A nanobody against a Streptomyces Mrr domain protein

The starting design was a nanobody (VHH) modelled against a type IV restriction endonuclease Mrr domain-containing protein from Streptomyces, meeting it with all three CDRs and part of its framework. All structures and effects described here were predicted by a model and remain unverified by experiment.

Target sequence: MVDRVSEDALRQIRELADLAAATLKSHGFSLAADEFGGFIVEIDAGDDEAGGVYIKWKSPTAVSSKVTELIRSQELKSPFLAQAAQYSSSMQKALANSLKLSGFLVDLEDDMRPFGVRVISQE

Starting design: QLQLVESGGGLVQAGGSMRLSCAASGFTFIAEYGWHRQAPGKQRELVAKIVGGITDYDDSVKGRFTISRDNTKNTVYLQMNSLKVEDTAVYYCAASTIDDDFAPRYWGQGTQVTVSS

Predicted starting complex, target first:
Amino acid sequence: MVDRVSEDALRQIRELADLAAATLKSHGFSLAADEFGGFIVEIDAGDDEAGGVYIKWKSPTAVSSKVTELIRSQELKSPFLAQAAQYSSSMQKALANSLKLSGFLVDLEDDMRPFGVRVISQE
Amino acid sequence: QLQLVESGGGLVQAGGSMRLSCAASGFTFIAEYGWHRQAPGKQRELVAKIVGGITDYDDSVKGRFTISRDNTKNTVYLQMNSLKVEDTAVYYCAASTIDDDFAPRYWGQGTQVTVSS
């Protein structure tokens, strides 16, 4: 009985993740692949079985590599870092708004994924 | 050690102004600062955030509150004008680093703002 309830909860989370991903693809977003930017879908069952679907925008490798290099070399006042932060925030909002248009309830202020979108449900 | 310390809270009359400050230490780079508030018996809510110089506000504070940051001091400010009794809350500073899936949002301990009629 306990295993069936846990399996049912995981199936519902996977279904929600699949619906969210299909919605984002229908809005013209692509899954991240190789050096290309795109969205990433993560399922986390460790914290809360009712709401463990997270979507994040992955920057192109050229962007993320330059951010890493600037931070490692202590070039912390570079305008590129501010631009990259704005980029991540803008893509987070674009993903969230696209999901909202399709009836998803989302949360952008999750403590564990500050630039991510937690997908709670679809209404 | 990563630390955020709020200051500037207190008692103010309705219609008044107050400026909150949040000093960040131990961070290499901060991509986002936010101010959140929690009124008694309510959930914590986002008030304002600043990401790479771009600001975003809750509708209830637009035109009254201004978030700004000073990167040379690693400090974020919240200028609160035309304060209302419903602005009474504990105000929390939050900070996020860029592109780190496992770094949580970091929080200060909070500062009380009380607006009297």
């Amino acid at each position: 009985m306990v295993d069936r309830v846990s399996e049912d909860a995981l199936r519902q989370i996977r279904e929600l993740a699949d619906l969210a991903a299909a919605t984002l693809k229908s809005h013209g977003f692509s899954l991240a692949a190789d050096e290309f930017g795109g969205f990433i879908v993560e399922i986390d069952a460790g914290d809360d079985e009712a709401g463990g679907v997270y979507i994040k925008w992955k920057s192109p490798t050229a962007v993320s590599s330059k951010v890493t290099e600037l931070i490692r070399s202590q070039e912390l006042k570079s305008p590129f870092l501010a631009q990259a932060a704005q980029y991540s925030s803008s893509m987070q909002k674009a993903l969230a708004n696209s999901l909202k248009l399709s009836g998803f309830l989302v949360d952008l202020e999750d403590d564990m994924r500050p630039f991510g979108v937690r997908v709670i449900s679809q209404e | 050690q990563l630390q955020l310390v709020e200051s500037g809270g207190g008692l103010v009359q309705a219609g008044g102004s107050m400026r909150l400050s949040c000093a960040a230490s131990g961070f290499t780079f901060i991509a986002e600062y936010g101010w959140h508030r929690q009124a008694p018996g309510k959930q914590r809510e986002l008030v304002a955030k600043i990401v790479g110089g771009i600001t975003d506000y809750d509708d209830s504070v637009k035109g009254r509150f201004t978030i700004s940051r000073d990167n040379t001091k690693n400090t974020v400010y919240l200028q609160m004008n035309s304060l209302k009794v419903e602005d009474t809350a504990v105000y929390y500073c939050a900070a996020s680093t860029i592109d780190d899936d496992f770094a949580p949002r970091y929080w200060g301990q909070g500062t009380q703002v009380t607006v009297s009629s």

Numbering runs sequentially along each chain, without an antibody scheme. Binder F29, V51, I54 and I98 rested on the target's helices, while A31, S96 and P104 lay against the loop bearing target M112, P114 and F115. That loop's acidic residues formed salt bridges, E109 with binder K49 and R105, and D111 with binder R44. Binder D56 and D101 paired with target K93 and K56, respectively. This design was the first reference.

Trial 1. V51T+I98T+A103R made three nonpolar sites polar. V51 had packed against target A85, S89 and F115, I98 had met A84 and A85, and A103 had grazed M112 and P114. The variant was predicted to bind far worse and had no reliable pose. Polar groups may have suited these largely hydrophobic surfaces poorly, though no single change could be blamed.

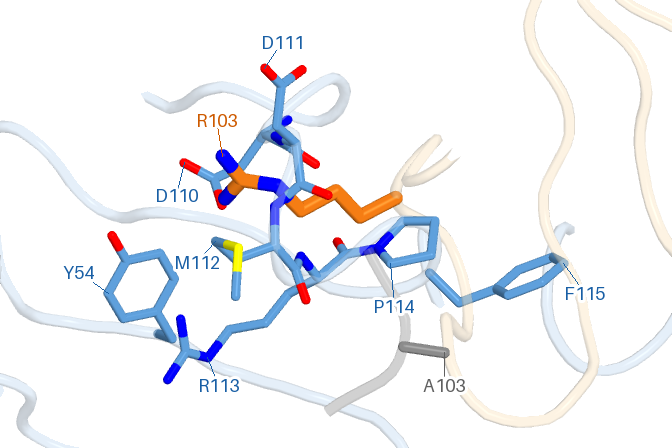
A103R overlaid on the reference pose near target M112, P114 and F115, with the old side chain gray, the new one orange and target residues blue. Here and below, any dashes link polar atoms that lie close in one sampled model; the description keeps to bonds found in a majority of the models.

Trial 2. D99I+D100S removed two CDR3 carboxylates, each in slight contact with target K56. The modelled interaction became much weaker, with no dependable placement. Such marginal contacts did not explain so large a loss.

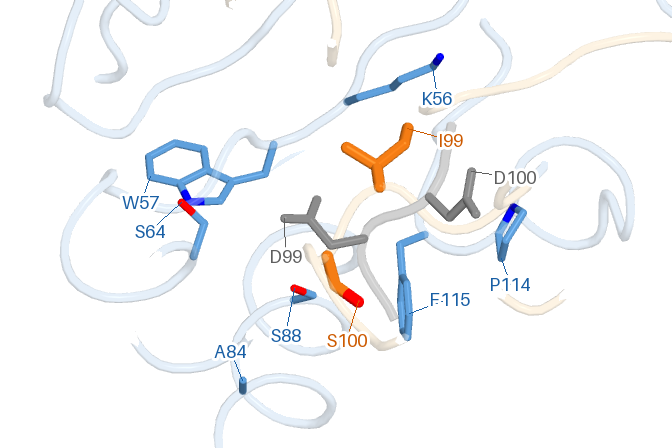
D99I+D100S with target K56, W57 and S64.

Trial 3. V51I+R105W enlarged the valine facing target A85, S89 and F115 and replaced an arginine that formed a salt bridge with target E109, a backbone hydrogen bond with D111 and a contact with P114. The pair was computed to be strongly unfavorable. No clear pose emerged, perhaps because of the lost charge pair or crowding at position 51.

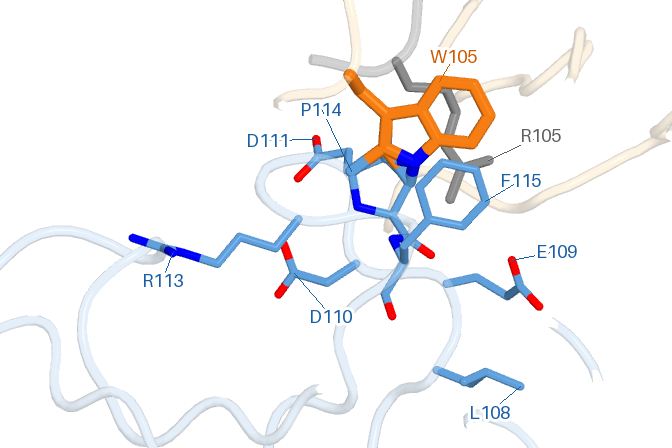
R105W beside target E109, D111 and P114.

Trial 4. E32I+K49D+D101Y altered three charges. E32 had sat near the like-charged target E109, while K49 and D101 had paired with target E109 and K56. Predicted binding was far worse, and the pose uncertain. Removing two salt bridges and placing a new acid near E109 probably outweighed any relief at position 32.

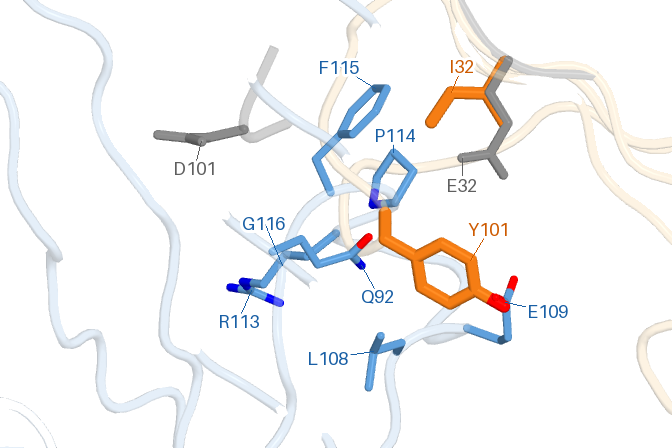
D101Y and E32I overlaid on the reference pose, with target Q92, E109 and F115.

Trial 5. G52L+P104L put leucine in place of a glycine whose backbone hydrogen-bonded to target Q86 and a proline resting on target M112. The modelled interaction weakened sharply, leaving no trustworthy pose. CDR2 may have needed glycine's small size or backbone freedom, although the two changes were not separated.

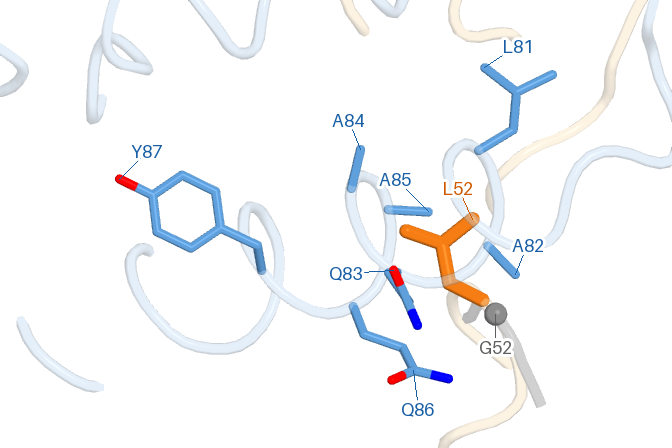
G52L overlaid on the reference pose near target A82, A85 and Q86.

Trial 6. E32A+T97V+D99E removed the acid near target E109 and altered two residues that brushed target F115 and K56, respectively. This combination was computed to be highly unfavorable and could not be placed reliably. The old contacts offered no clear reason.

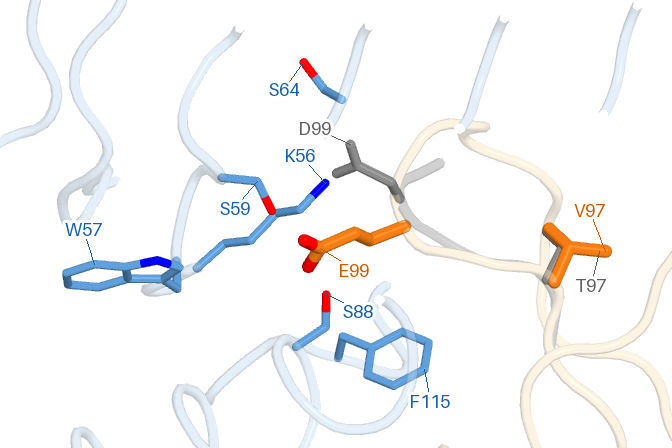
D99E and T97V overlaid on the reference pose near target K56, W57 and F115.

Trial 7. I54S+D99S+P104I replaced an isoleucine lying against target Q86, an aspartate grazing K56 and the proline on M112. The variant was predicted to bind better and became the reference. S54 touched Q86 only lightly, S99 had no stable partner, and I104 skimmed target M112 and P114. Elsewhere, binder L46 gained contact with target E109, and binder I98 lost its packing against A84. Binder R105 now leaned on target M112 and moved its backbone hydrogen bond there from D111. The gain plausibly came from this reseating along the target loop.

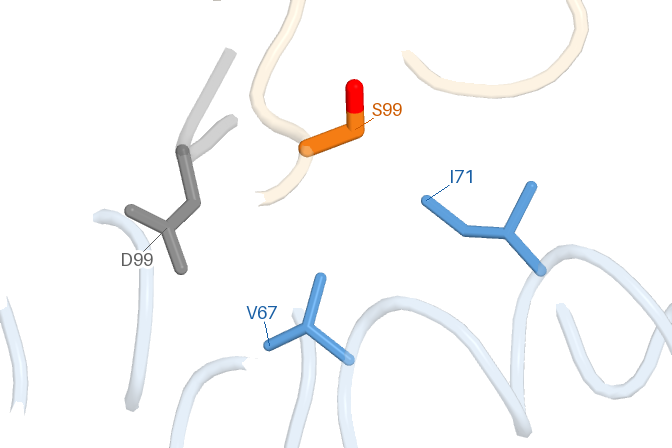
D99S with target V67 and I71, the previous binder overlaid on the new pose.

Trial 8. T28V+T97Y replaced one threonine at the edge of target I71 and L76 and another that now lacked a steady contact. Predicted binding was essentially unchanged, and the reference was kept. V28 grazed L76 and Y97 found no partner, suggesting that both positions were peripheral.

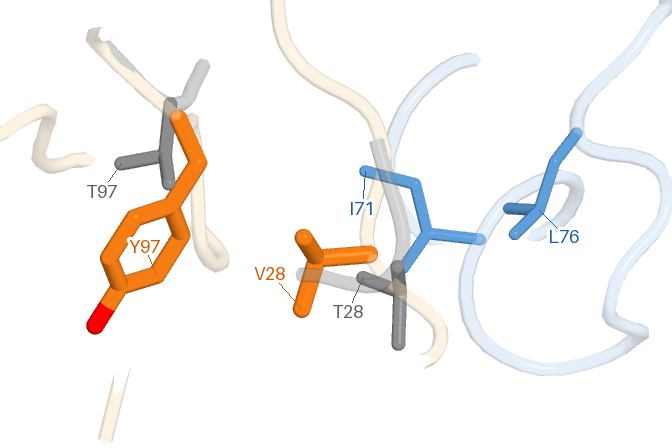
T28V+T97Y with target I71 and L76.

Trial 9. F29S+V51I removed the ring lying on target L81 and added a carbon to the residue facing target A85, S89 and F115. The modelled interaction got far weaker, without a settled pose. Serine probably could not cover the hydrophobic patch, and isoleucine may have been too large for the valine's site.

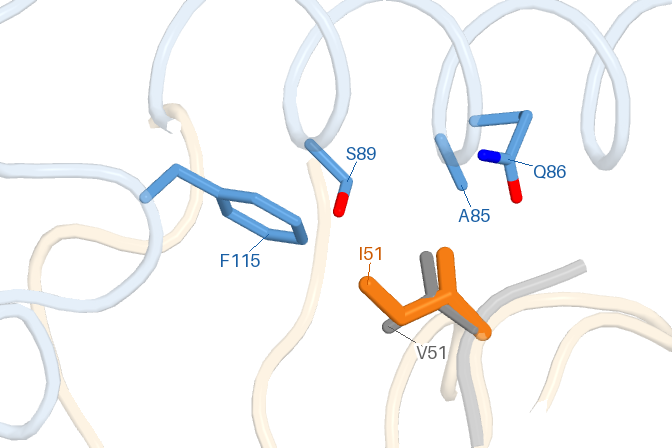
V51I overlaid on the reference pose among target A85, S89 and F115.

Trial 10. T28Y+F29M+E32F remodelled CDR1, where T28 bordered target I71 and L76, F29 met L81, and E32 lay near E109. The set was computed to be very unfavorable, and no convincing pose remained. Relocating the aromatic bulk may have distorted CDR1.

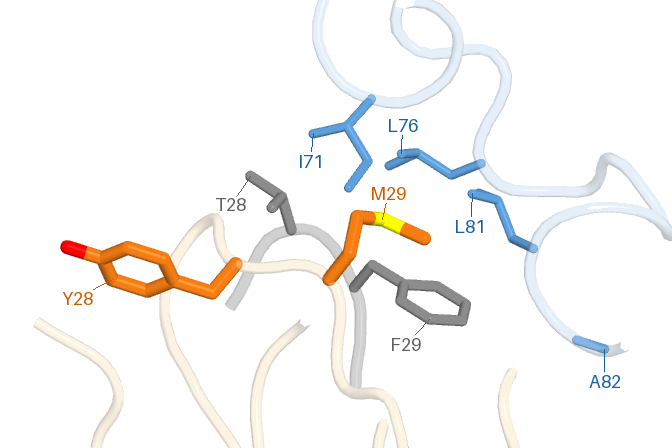
F29M and T28Y overlaid on the reference pose near target I71, L76 and L81.

Trial 11. G52A+T97V+S99E added a methyl group to the glycine skimming target A82 and Q86 and changed two residues without stable contacts. The variant was predicted to bind much worse. It adopted a different pose, in which binder E99 paired with target R14 while A52 and V97 had no steady partners. As with leucine, a side chain at position 52 may have disturbed the original fit.

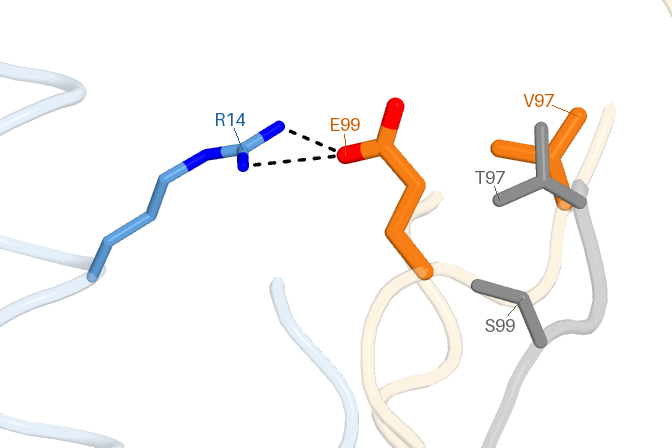
S99E and T97V with target R14, the previous binder overlaid on the new pose.

Trial 12. E32A+G52A placed alanine at the acidic site near target E109 and at the glycine beside target A82 and Q86. A much weaker modelled interaction followed, with no reliable placement. This again suggested a need for glycine, although E32 might also have had a structural role.

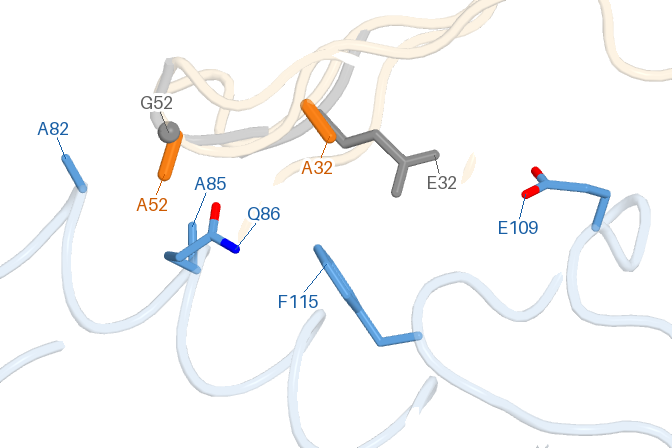
E32A+G52A overlaid on the reference pose near target A82, Q86 and E109.

Trial 13. T28M+R105Y changed the threonine bordering target I71 and L76 together with the CDR3 arginine. R105 had paired with target E109, hydrogen-bonded to the backbones of D110 and M112, and lain across D111, M112 and P114. Predicted binding was far worse, and the pose was unresolved. Tyrosine probably could not replace a long, positive side chain on this acidic loop.

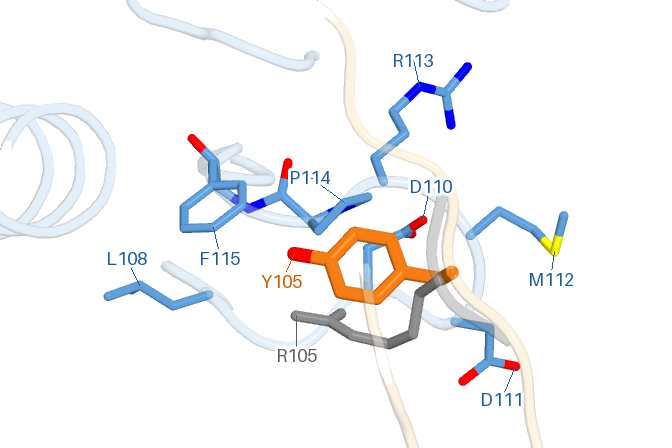
R105Y overlaid on the reference pose beside target D110, D111, M112 and P114.

Trial 14. Y33M+T97V involved two residues with no lasting target contact. The changes were computed to be strongly unfavorable and gave no dependable pose. Contacts did not explain this, though Y33 may have supported the nanobody's own structure.

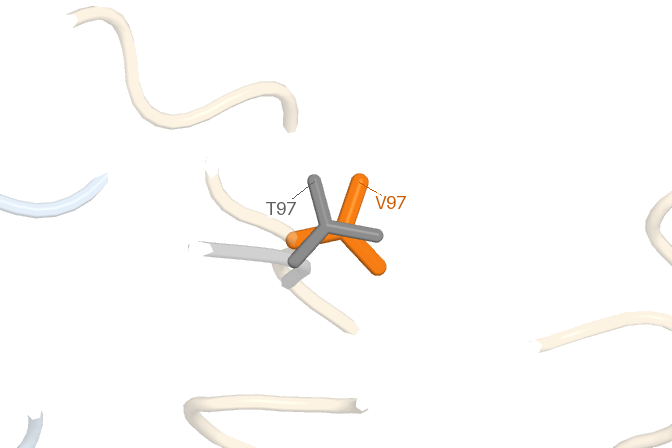
T97V overlaid on the reference pose, with no target residue near enough to draw.

Trial 15. A31D+R105W put an acid where alanine met target F115, and tryptophan where arginine spanned the target loop from E109 to P114. The modelled interaction weakened greatly. In a different pose, D31 had no stable contact and W105 formed backbone hydrogen bonds with target I43 and A45. Either a charge beside the aromatic ring or the lost salt bridge could have displaced the binder.

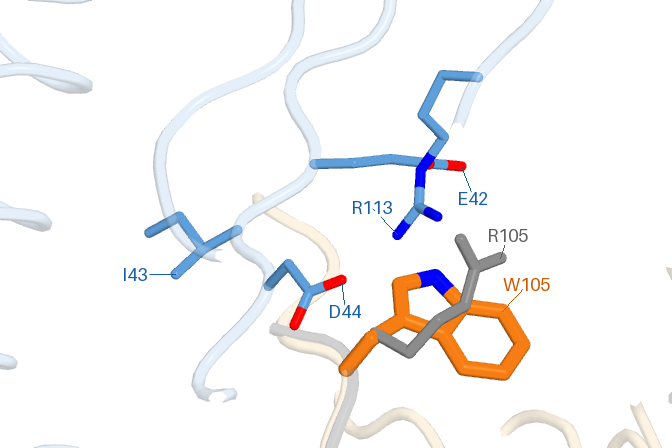
R105W near target E42, I43 and D44, the previous binder overlaid on the new pose.

Trial 16. I98T+I104F replaced two lightly engaged isoleucines, the first near target V67, I71, A84 and A85, the second near M112 and P114. The variant was predicted to bind far worse. F104 packed against target P114 and F115, but the pose shifted and T98 had no steady partner. Binder A31 left target F115, and binder E32 and K49 lost their contacts with E109. The larger ring may have gained its packing at the expense of the K49 salt bridge.

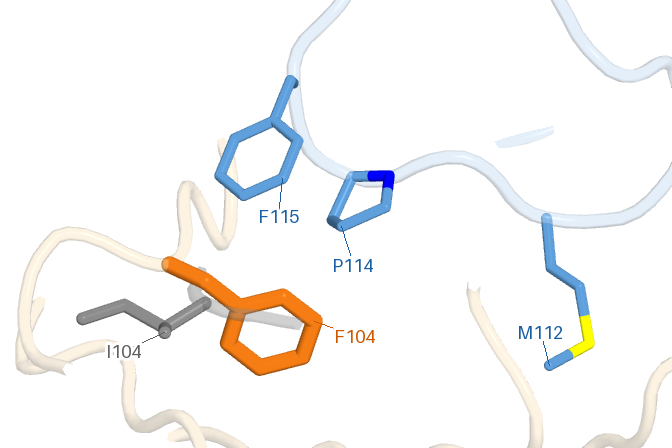
I104F with target M112, P114 and F115.

Trial 17. A31V+S99E enlarged the alanine on target F115 and put an acid at a site without steady contact. The pair was computed to be favorable and was carried into the new reference. V31 reached both A85 and F115 of the target, while E99 remained unpartnered. Binder F29 gained contact with target L76, F102 met target I40, and the G52 backbone hydrogen-bonded to target Q86, although V51 lost target S89. Fuller hydrophobic packing by valine was a plausible reason, but its effect was not isolated from that of S99E.

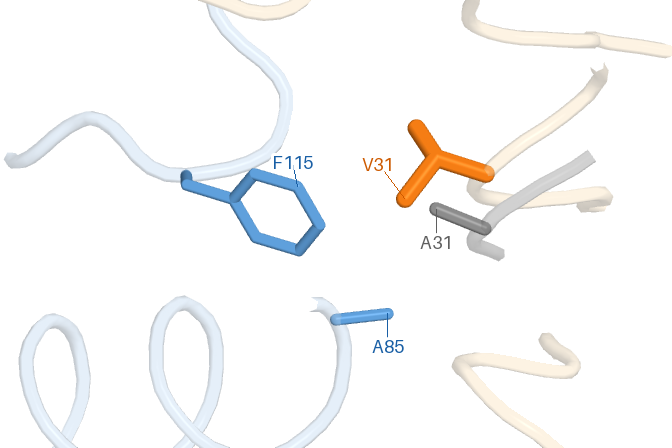
A31V with target A85 and F115.

Trial 18. I30T+A103Y+R105P changed an isoleucine without stable contact, an alanine now seated on target P114 and F115, and the arginine paired with target E109. The modelled interaction became far weaker, with no credible pose. Proline lacks both arginine's charge and its backbone NH, which probably mattered here, and tyrosine may have crowded the alanine's site.

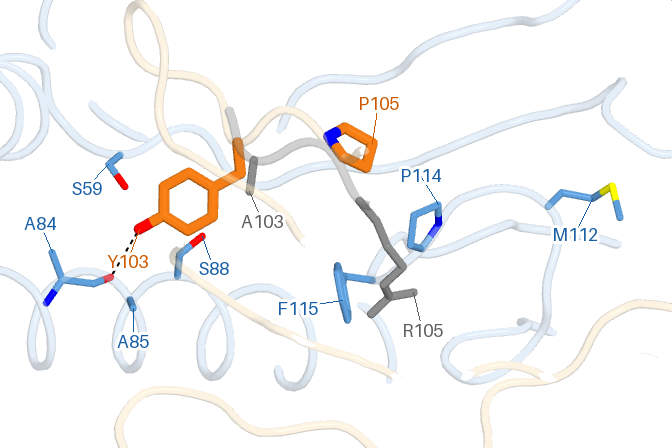
R105P and A103Y with target A85, M112, P114 and F115.

The best design was that of trial 17, which differed from the start by A31V+I54S+D99E+P104I. It was predicted to bind far better than the starting design, with moderate confidence in its modelled interface.

Final design: QLQLVESGGGLVQAGGSMRLSCAASGFTFIVEYGWHRQAPGKQRELVAKIVGGSTDYDDSVKGRFTISRDNTKNTVYLQMNSLKVEDTAVYYCAASTIEDDFAIRYWGQGTQVTVSS

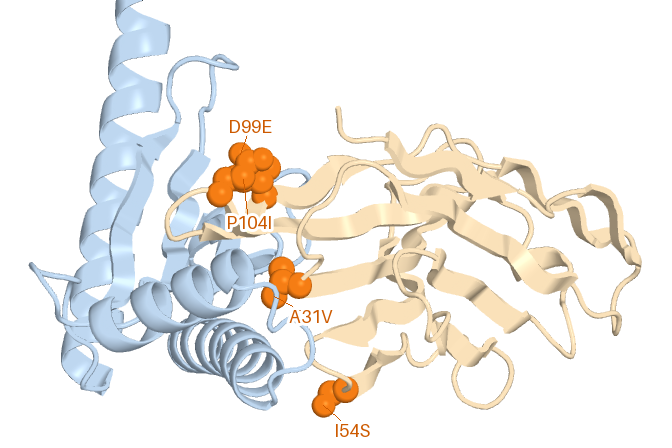
The final complex, with the target pale blue, the binder pale orange and side chains that differ from the start as orange spheres.

Against the target's acidic loop, the predictions favored positive side chains, with binder K49 and R105 on E109 and R44 on D111, supported by framework H36, L46 and W107. On the hydrophobic surface they favored nonpolar groups of matching size: binder F29 on target I71, L76 and L81, valines at 31 and 51 on A85 and F115, a small A103 on P114 and F115, and F102 against I40, K56 and K58. Binder G52 and S54 supplied hydrogen bonds to target Q86, and isoleucine was accommodated at 104.

The predictions disfavored variants that replaced R105, reversed the charge of K49, gave G52 a side chain, made positions 29, 31, 51 or 98 polar, or enlarged V51, A103 or I104. Every variant lacking E32 also fared poorly, despite that residue's like-charged neighbor on the target. Because changes always came in groups, these preferences rest on combinations and remain inferences for any single position.